Mutating a minibinder against a profilin-1A-like protein

The target is a profilin-1A-like protein from Sycon ciliatum.

Target sequence: MSWQQYVDYLLGTKCVTKAAILGLSNGQVWATTPGFAVSAIEVGVLRNAYQNPEDLYSNGLIVAGMHFVFLRRSGESALYGRKGANSGGVCICKTLTALIVGYYENGIQPGSCNAVVEKLGDYLREQHY

Starting binder sequence: DREEIKRELIRIIDSLYEIRWRLAQIFGRLARSASGEDAEEIKRIAHRTLRILSRILFRLFQILERLEND

Folding the sequences together gives this model.
Amino acid sequence: MSWQQYVDYLLGTKCVTKAAILGLSNGQVWATTPGFAVSAIEVGVLRNAYQNPEDLYSNGLIVAGMHFVFLRRSGESALYGRKGANSGGVCICKTLTALIVGYYENGIQPGSCNAVVEKLGDYLREQHY
Amino acid sequence: DREEIKRELIRIIDSLYEIRWRLAQIFGRLARSASGEDAEEIKRIAHRTLRILSRILFRLFQILERLEND
């Protein structure tokens, strides 16, 4: 399955509005949703945040130029963020080699987005990614 | 009722979200205009304040999710 097929899978769940998969080491875009631009700088900041996630409470999560309040870490791999109550949120899941980013707009349950993004993350880790 | 409480909670969350980011901007400007120990004290206050606000927002979002899932 290509990286774009994984992004298309997330979008097809209807629990994720925009998705991207980025190379963890260099922030290279492996696949994304058209117009959803997660920068290499943003990936670098997110990668480093996993080493000290307490700083995220102060700094927030910045994804595709959007600012999210950091809510919590789930396990060792997932970060949850929200904007306003009528806006949207983000789930970021780290694997060995990639970051999986799922963004959802208002009207989607945050738990639904989080679950499908983390499930893909678990699958990719099982495939040694 | 439940719908009215949910709408009020949404308004509070959105206001706190805006306040949090406005404070972050203000703290940044104050820290850049200060020097030495004053700048470091402002950064410590900013970190603690923004962390508290983020944790409050997390709790409010948890409540909102329960109301939406009910």

Every structure and binding outcome here is a prediction from a computed interface, and none has been measured.

1. True or false: Asn69→His would boost the binder's affinity for the target. False; predicted affinity stays about level. Asn69, near the end of the binder's second helix, only grazes Gln109 in a target loop, and histidine does the same. So light a contact probably gains little from a different polar side chain. The starting sequence remains the working design.

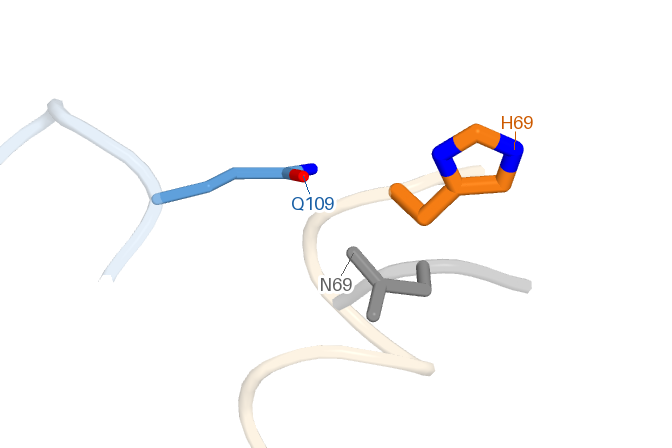
Asn69→His beside the target's Gln109, with the old side chain in gray, the new one in orange and target residues in blue. The close-ups each come from a single predicted structure, whose polar contacts are dashed; a bond that most other predictions lack is treated as absent in the text.

2. In what direction, if any, would Phe58→Arg move binding? In neither; modelled binding stays roughly put. Phe58, on the second helix, lies against the target's strand residues Leu71 and Arg72. Arginine keeps both contacts but brings its positive charge close to that of Arg72. Its long chain may replace enough of the ring's packing to make the repulsion tolerable. The mutation is not kept.

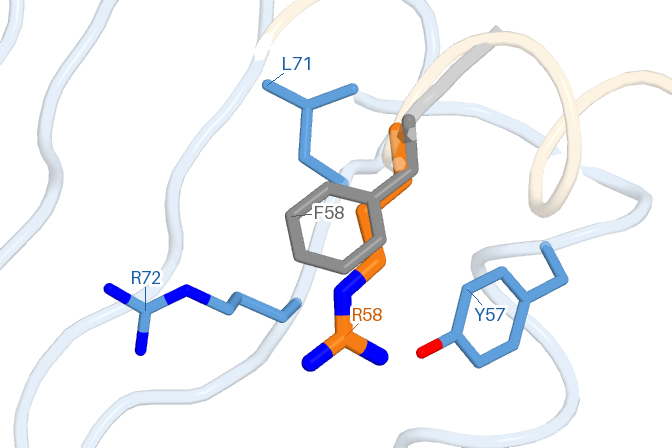
Phe58→Arg with the target's Tyr57, Leu71 and Arg72.

3. Is Phe58→Trp likely to strengthen binding? Yes, it is predicted to. Tryptophan still covers the target's Leu71 and Arg72 and also reaches Tyr80, which suggests that the larger ring fills surface that phenylalanine and arginine leave open. Elsewhere, the binder's Tyr17 gains a hydrogen bond to the backbone of the target's Lys83 and a contact with Gly84, while the binder's Glu65 gains a hydrogen bond to the backbone of the target's Gly111. Trp58 enters the working design.

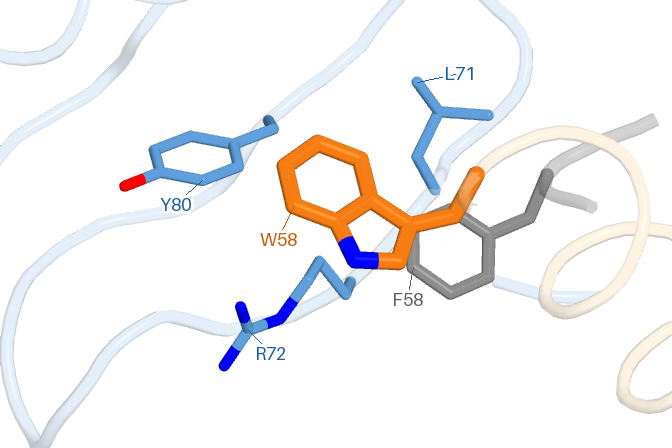
Phe58→Trp with the target's Leu71, Arg72 and Tyr80.

4. Does Ser54→Gly make this a weaker binder? Yes, weaker in the prediction. In the working design, Ser54 on the second helix rests against the target's Tyr57 and hydrogen-bonds to the backbone of Phe70. The glycine variant cannot be placed reliably on the target, so its contacts are unknown. Glycine has no side chain to pack with and tends to loosen helices, and either could account for the loss. Ser54 stays at this step.

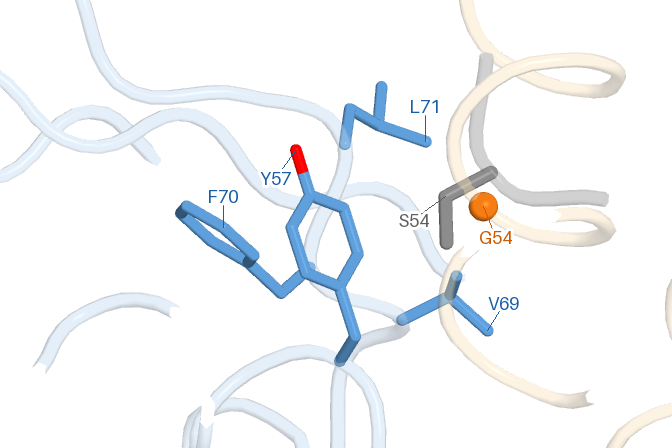
Ser54→Gly with the target's Tyr57, Val69, Phe70 and Leu71.

5. True or false: Glu65→Ile would raise affinity. False; computed affinity goes down. Glu65, late in the second helix, lies against the target's Gln109 and hydrogen-bonds to the backbone of Gly111. An isoleucine side chain cannot make that bond, which is a plausible cause, although the variant's position on the target is too uncertain to confirm it. The working design keeps Glu65.

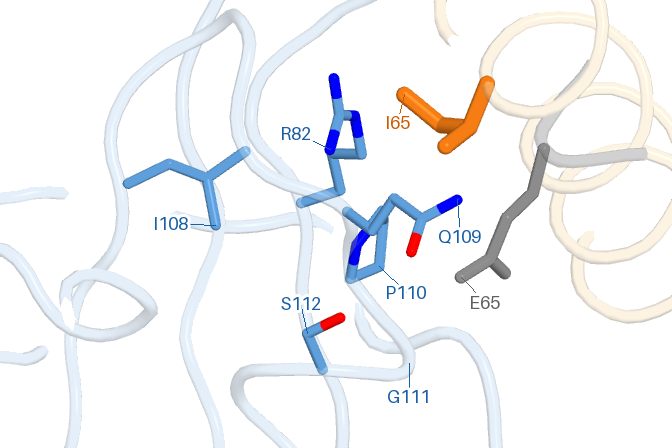
Glu65→Ile with the target's Arg82 and the stretch from Ile108 to Ser112.

6. Which way, if any, would Phe61→Tyr shift binding? Neither way; predicted binding is about the same. Phe61, on the second helix, sits against the target's Leu71, Arg82, Gly84 and Ala85. Tyrosine preserves these contacts and adds a hydrogen bond to the backbone of Ala85, and the binder's Trp21 picks up a contact with the target's Phe68. The new bond may only repay the cost of drawing a hydroxyl out of water. The mutation is set aside.

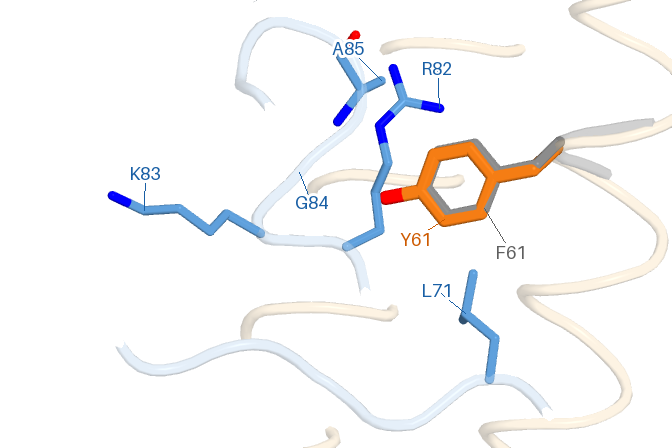
Phe61→Tyr with the target's Leu71, Arg82, Lys83, Gly84 and Ala85.

7. Is Arg20→Glu likely to tighten binding? No, it is expected to weaken it. From the binder's first helix, Arg20 hydrogen-bonds to the backbone of the target's Tyr57 and Ser58 and leans on Val69. Glutamate keeps only the Val69 contact. Arginine can donate hydrogen bonds to backbone carbonyls, whereas a negatively charged glutamate cannot, and that probably explains the drop. Arg20 stays.

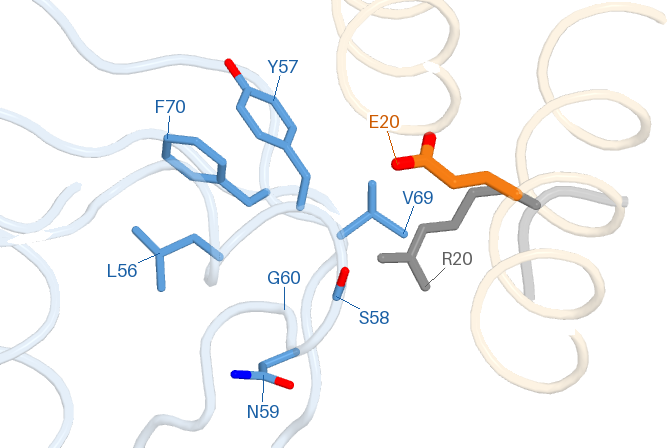
Arg20→Glu with the target's Leu56 through Gly60, Val69 and Phe70.

8. Does Phe61→Lys weaken the binder's hold on the target? Yes, the predicted hold is far weaker. The mutation removes the ring that lies on the target's Leu71, Arg82, Gly84 and Ala85, and the model no longer settles on a trustworthy bound arrangement. A flexible, positively charged side chain probably suits this spot poorly, since it would sit by greasy Leu71 and the like charge of Arg82. The working design keeps Phe61.

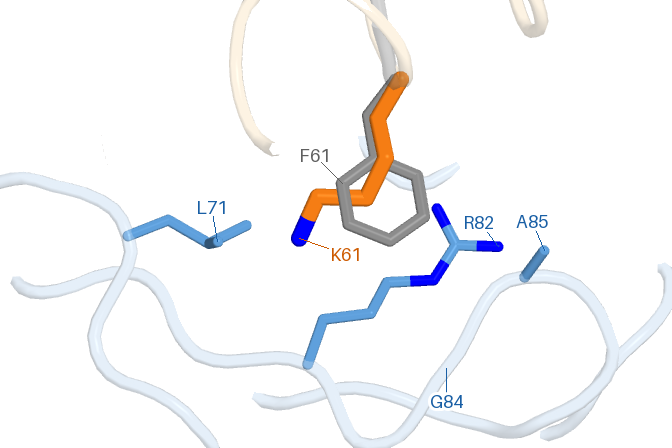
Phe61→Lys, with the variant laid onto the earlier design's pose, beside the target's Leu71, Arg82, Gly84 and Ala85.

9. True or false: Glu65→Lys would improve affinity. False; modelled affinity falls. Lysine reverses the charge of the residue that meets the target's Gln109 and Gly111, and how this variant docks is unclear. Like isoleucine, it cannot accept a hydrogen bond from a backbone amide. The two results together suggest that this site favors an acceptor such as glutamate's carboxylate, and Glu65 is retained.

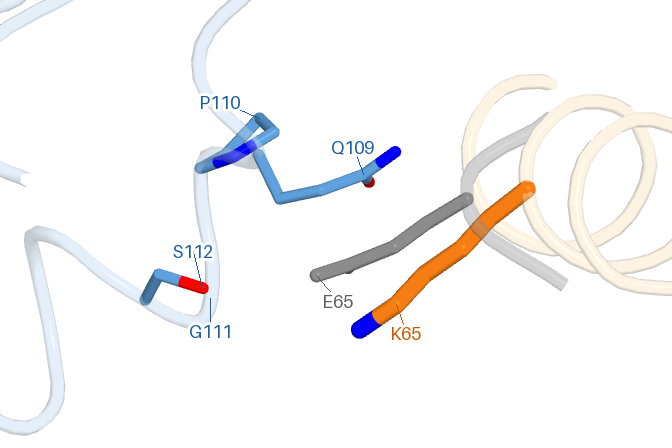
Glu65→Lys with the target's Gln109, Pro110, Gly111 and Ser112.

10. In what direction, if any, would Ser54→Ala move binding? Upward, by prediction. Alanine gives up serine's hydrogen bond to the backbone of the target's Phe70, but it keeps the Tyr57 contact and adds one with Leu71. That bond is evidently dispensable, so its loss alone is unlikely to explain the glycine result. A small nonpolar side chain that favors a helix seems to suit this spot best of the three. Ala54 joins Trp58 in the working design.

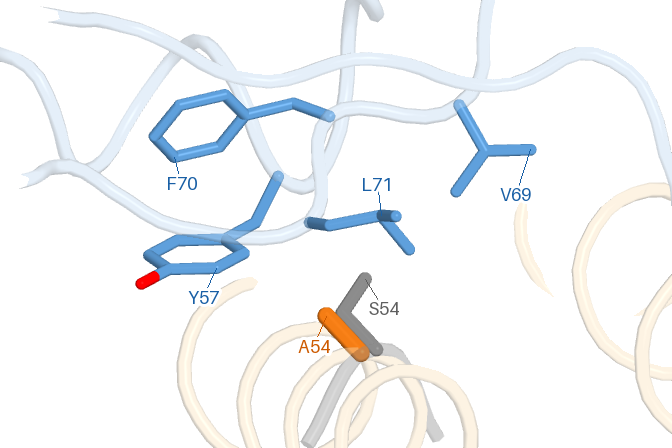
Ser54→Ala with the target's Tyr57, Val69, Phe70 and Leu71.

11. Is Ile10→Val likely to strengthen binding? No, it is predicted to be roughly neutral. Ile10, early in the first helix, touches Ala85 in a target loop. Valine is one carbon smaller but similarly branched and nonpolar, and it makes the same contact, so the extra carbon appears to matter little. Ile10 stays.

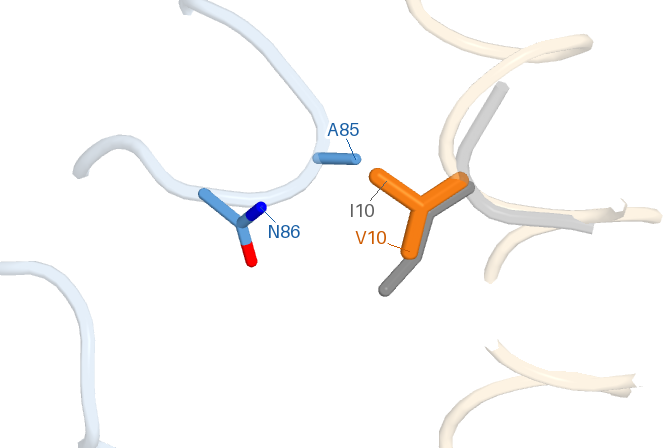
Ile10→Val with the target's Ala85 and Asn86.

12. Does Trp21→Arg make this a weaker binder? No, a stronger one in the model. Trp21, on the first helix, rests on the target's Val69, whereas arginine makes no lasting contact with the target. The contacts do not explain the gain, although a charged residue may simply be better suited than a bulky ring to a position that can face water. Arg21 is carried forward.

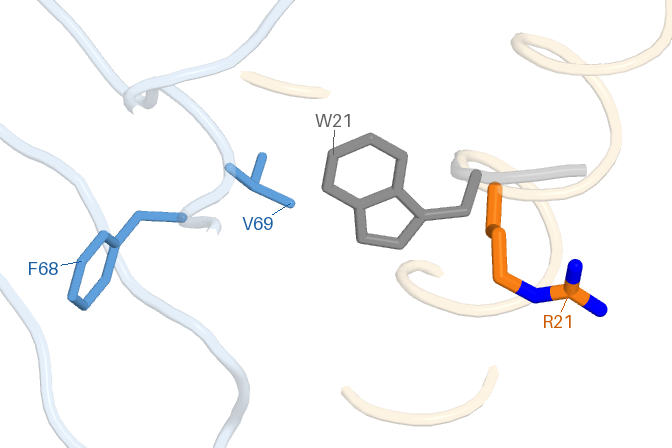
Trp21→Arg with the target's Phe68 and Val69.

13. True or false: Tyr17→Val would boost affinity. True; predicted affinity goes up. Tyr17, on the first helix, spans the target's Val69, Arg82, Lys83 and Gly84 and at this stage hydrogen-bonds to the backbone of Arg82. Valine touches only Val69, but other contacts shift. The binder's Asp14 gains a hydrogen bond to the backbone of the target's Ala85, its Leu64 meets Ala85 and its Glu65 meets Pro110. Meanwhile its His47 stops packing against the target's Asp55, and its Phe61 leaves Ala85. The smaller side chain may let the helices settle more favorably around the Ala85 loop. Val17 enters the working design.

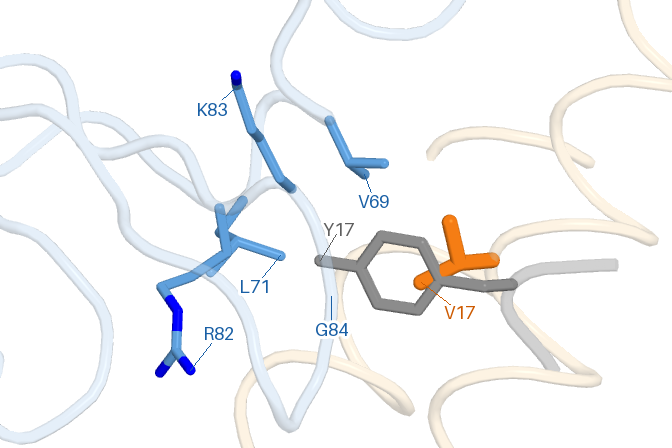
Tyr17→Val with the target's Val69, Leu71, Arg82, Lys83 and Gly84.

14. Which way, if any, would Arg51→Lys shift binding? Neither way; computed binding holds about steady. Arg51, on the second helix, forms a salt bridge with the target's Glu54 and lies along Tyr57. Lysine does both, and the binder's His47 regains its packing against the target's Asp55. A positive charge on a long side chain appears to be enough here. The working design keeps Arg51.

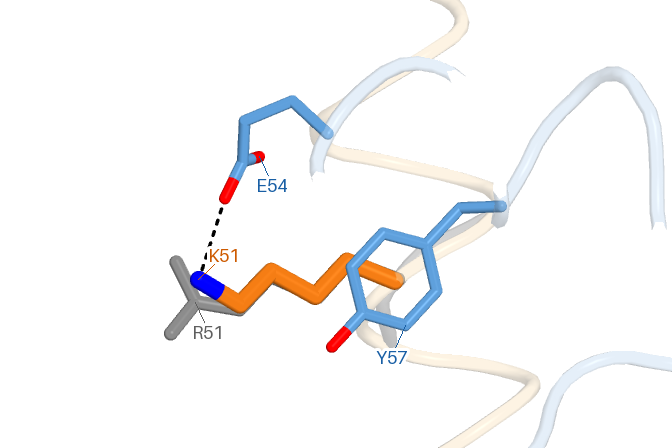
Arg51→Lys with the target's Glu54 and Tyr57.

15. Is Phe61→Tyr likely to strengthen binding in the current working design? No, it is predicted to weaken it. Both rings contact the target's Leu71, Arg82 and Gly84, but tyrosine now lacks the hydrogen bond to Ala85 that it made in step 6. Its hydroxyl may be paying the cost of leaving water with nothing in return. The binder has since changed at positions 17, 21 and 54, so the difference cannot be assigned to any one of them. Phe61 stays.

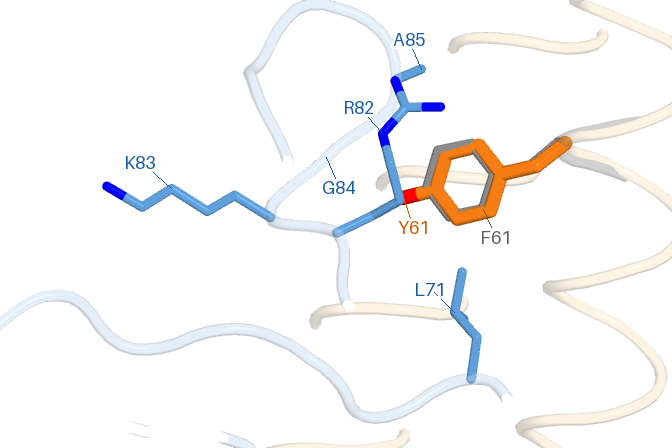
Phe61→Tyr with the target's Leu71, Arg82, Lys83, Gly84 and Ala85.

16. Does Val17→Asp make this a weaker binder? Yes, much weaker in the prediction. Valine sits against the target's Val69, which aspartate only brushes. The binder's Arg20 also loses its hydrogen bond to the backbone of the target's Tyr57, although Phe61 regains contact with Ala85. Tyrosine and valine both offer Val69 a nonpolar surface, so placing a charge there is the likely problem, and small size alone is not enough. Val17 stays.

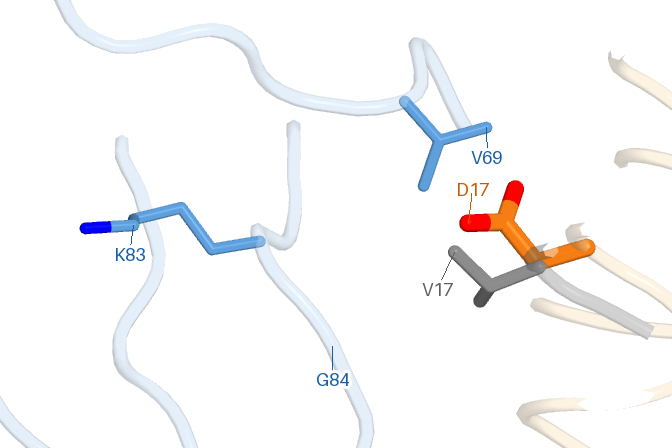
Val17→Asp with the target's Val69, Lys83 and Gly84.

The best design overall carries Tyr17→Val/Trp21→Arg/Ser54→Ala/Phe58→Trp. It is predicted to bind far better than the starting sequence, and its interface is modelled with confidence.

Final binder sequence: DREEIKRELIRIIDSLVEIRRRLAQIFGRLARSASGEDAEEIKRIAHRTLRILARILWRLFQILERLEND

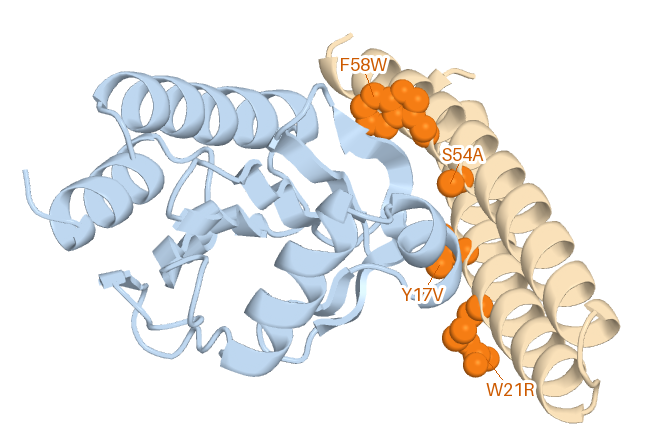
The whole final complex, with the target in pale blue, the binder in pale orange and the side chains that differ from the start as orange spheres.

What does this target want from a binder? The predictions favor a nonpolar core of well-sized side chains around the target's Leu71 and Val69. On the binder, that means a large aromatic at 58 that reaches the target's Tyr80, phenylalanine at 61, alanine at 54 between the target's Tyr57 and Leu71, and a compact hydrophobic residue at 17. The binder's Ile10, Ile13 and Leu64 cover the target's Ala85, with valine serving about as well at 10.

Around this core, the predictions favor polar side chains matched to their partners. The binder's Arg20 bonds to the backbone of the target's Tyr57, its Glu65 bonds to the backbone of Gly111, and either arginine or lysine at 51 pairs with the target's Glu54. The binder's Asp14 and His47 also form hydrogen bonds, though neither is tested by mutation. Arginine is favored over tryptophan at 21 despite making no steady contact.

Above all, the predictions argue against lysine at binder position 61 and aspartate at 17, both of which put a charge on the nonpolar core. They also disfavor glycine at 54, glutamate at 20, isoleucine or lysine at 65 and, in the final design, tyrosine at 61.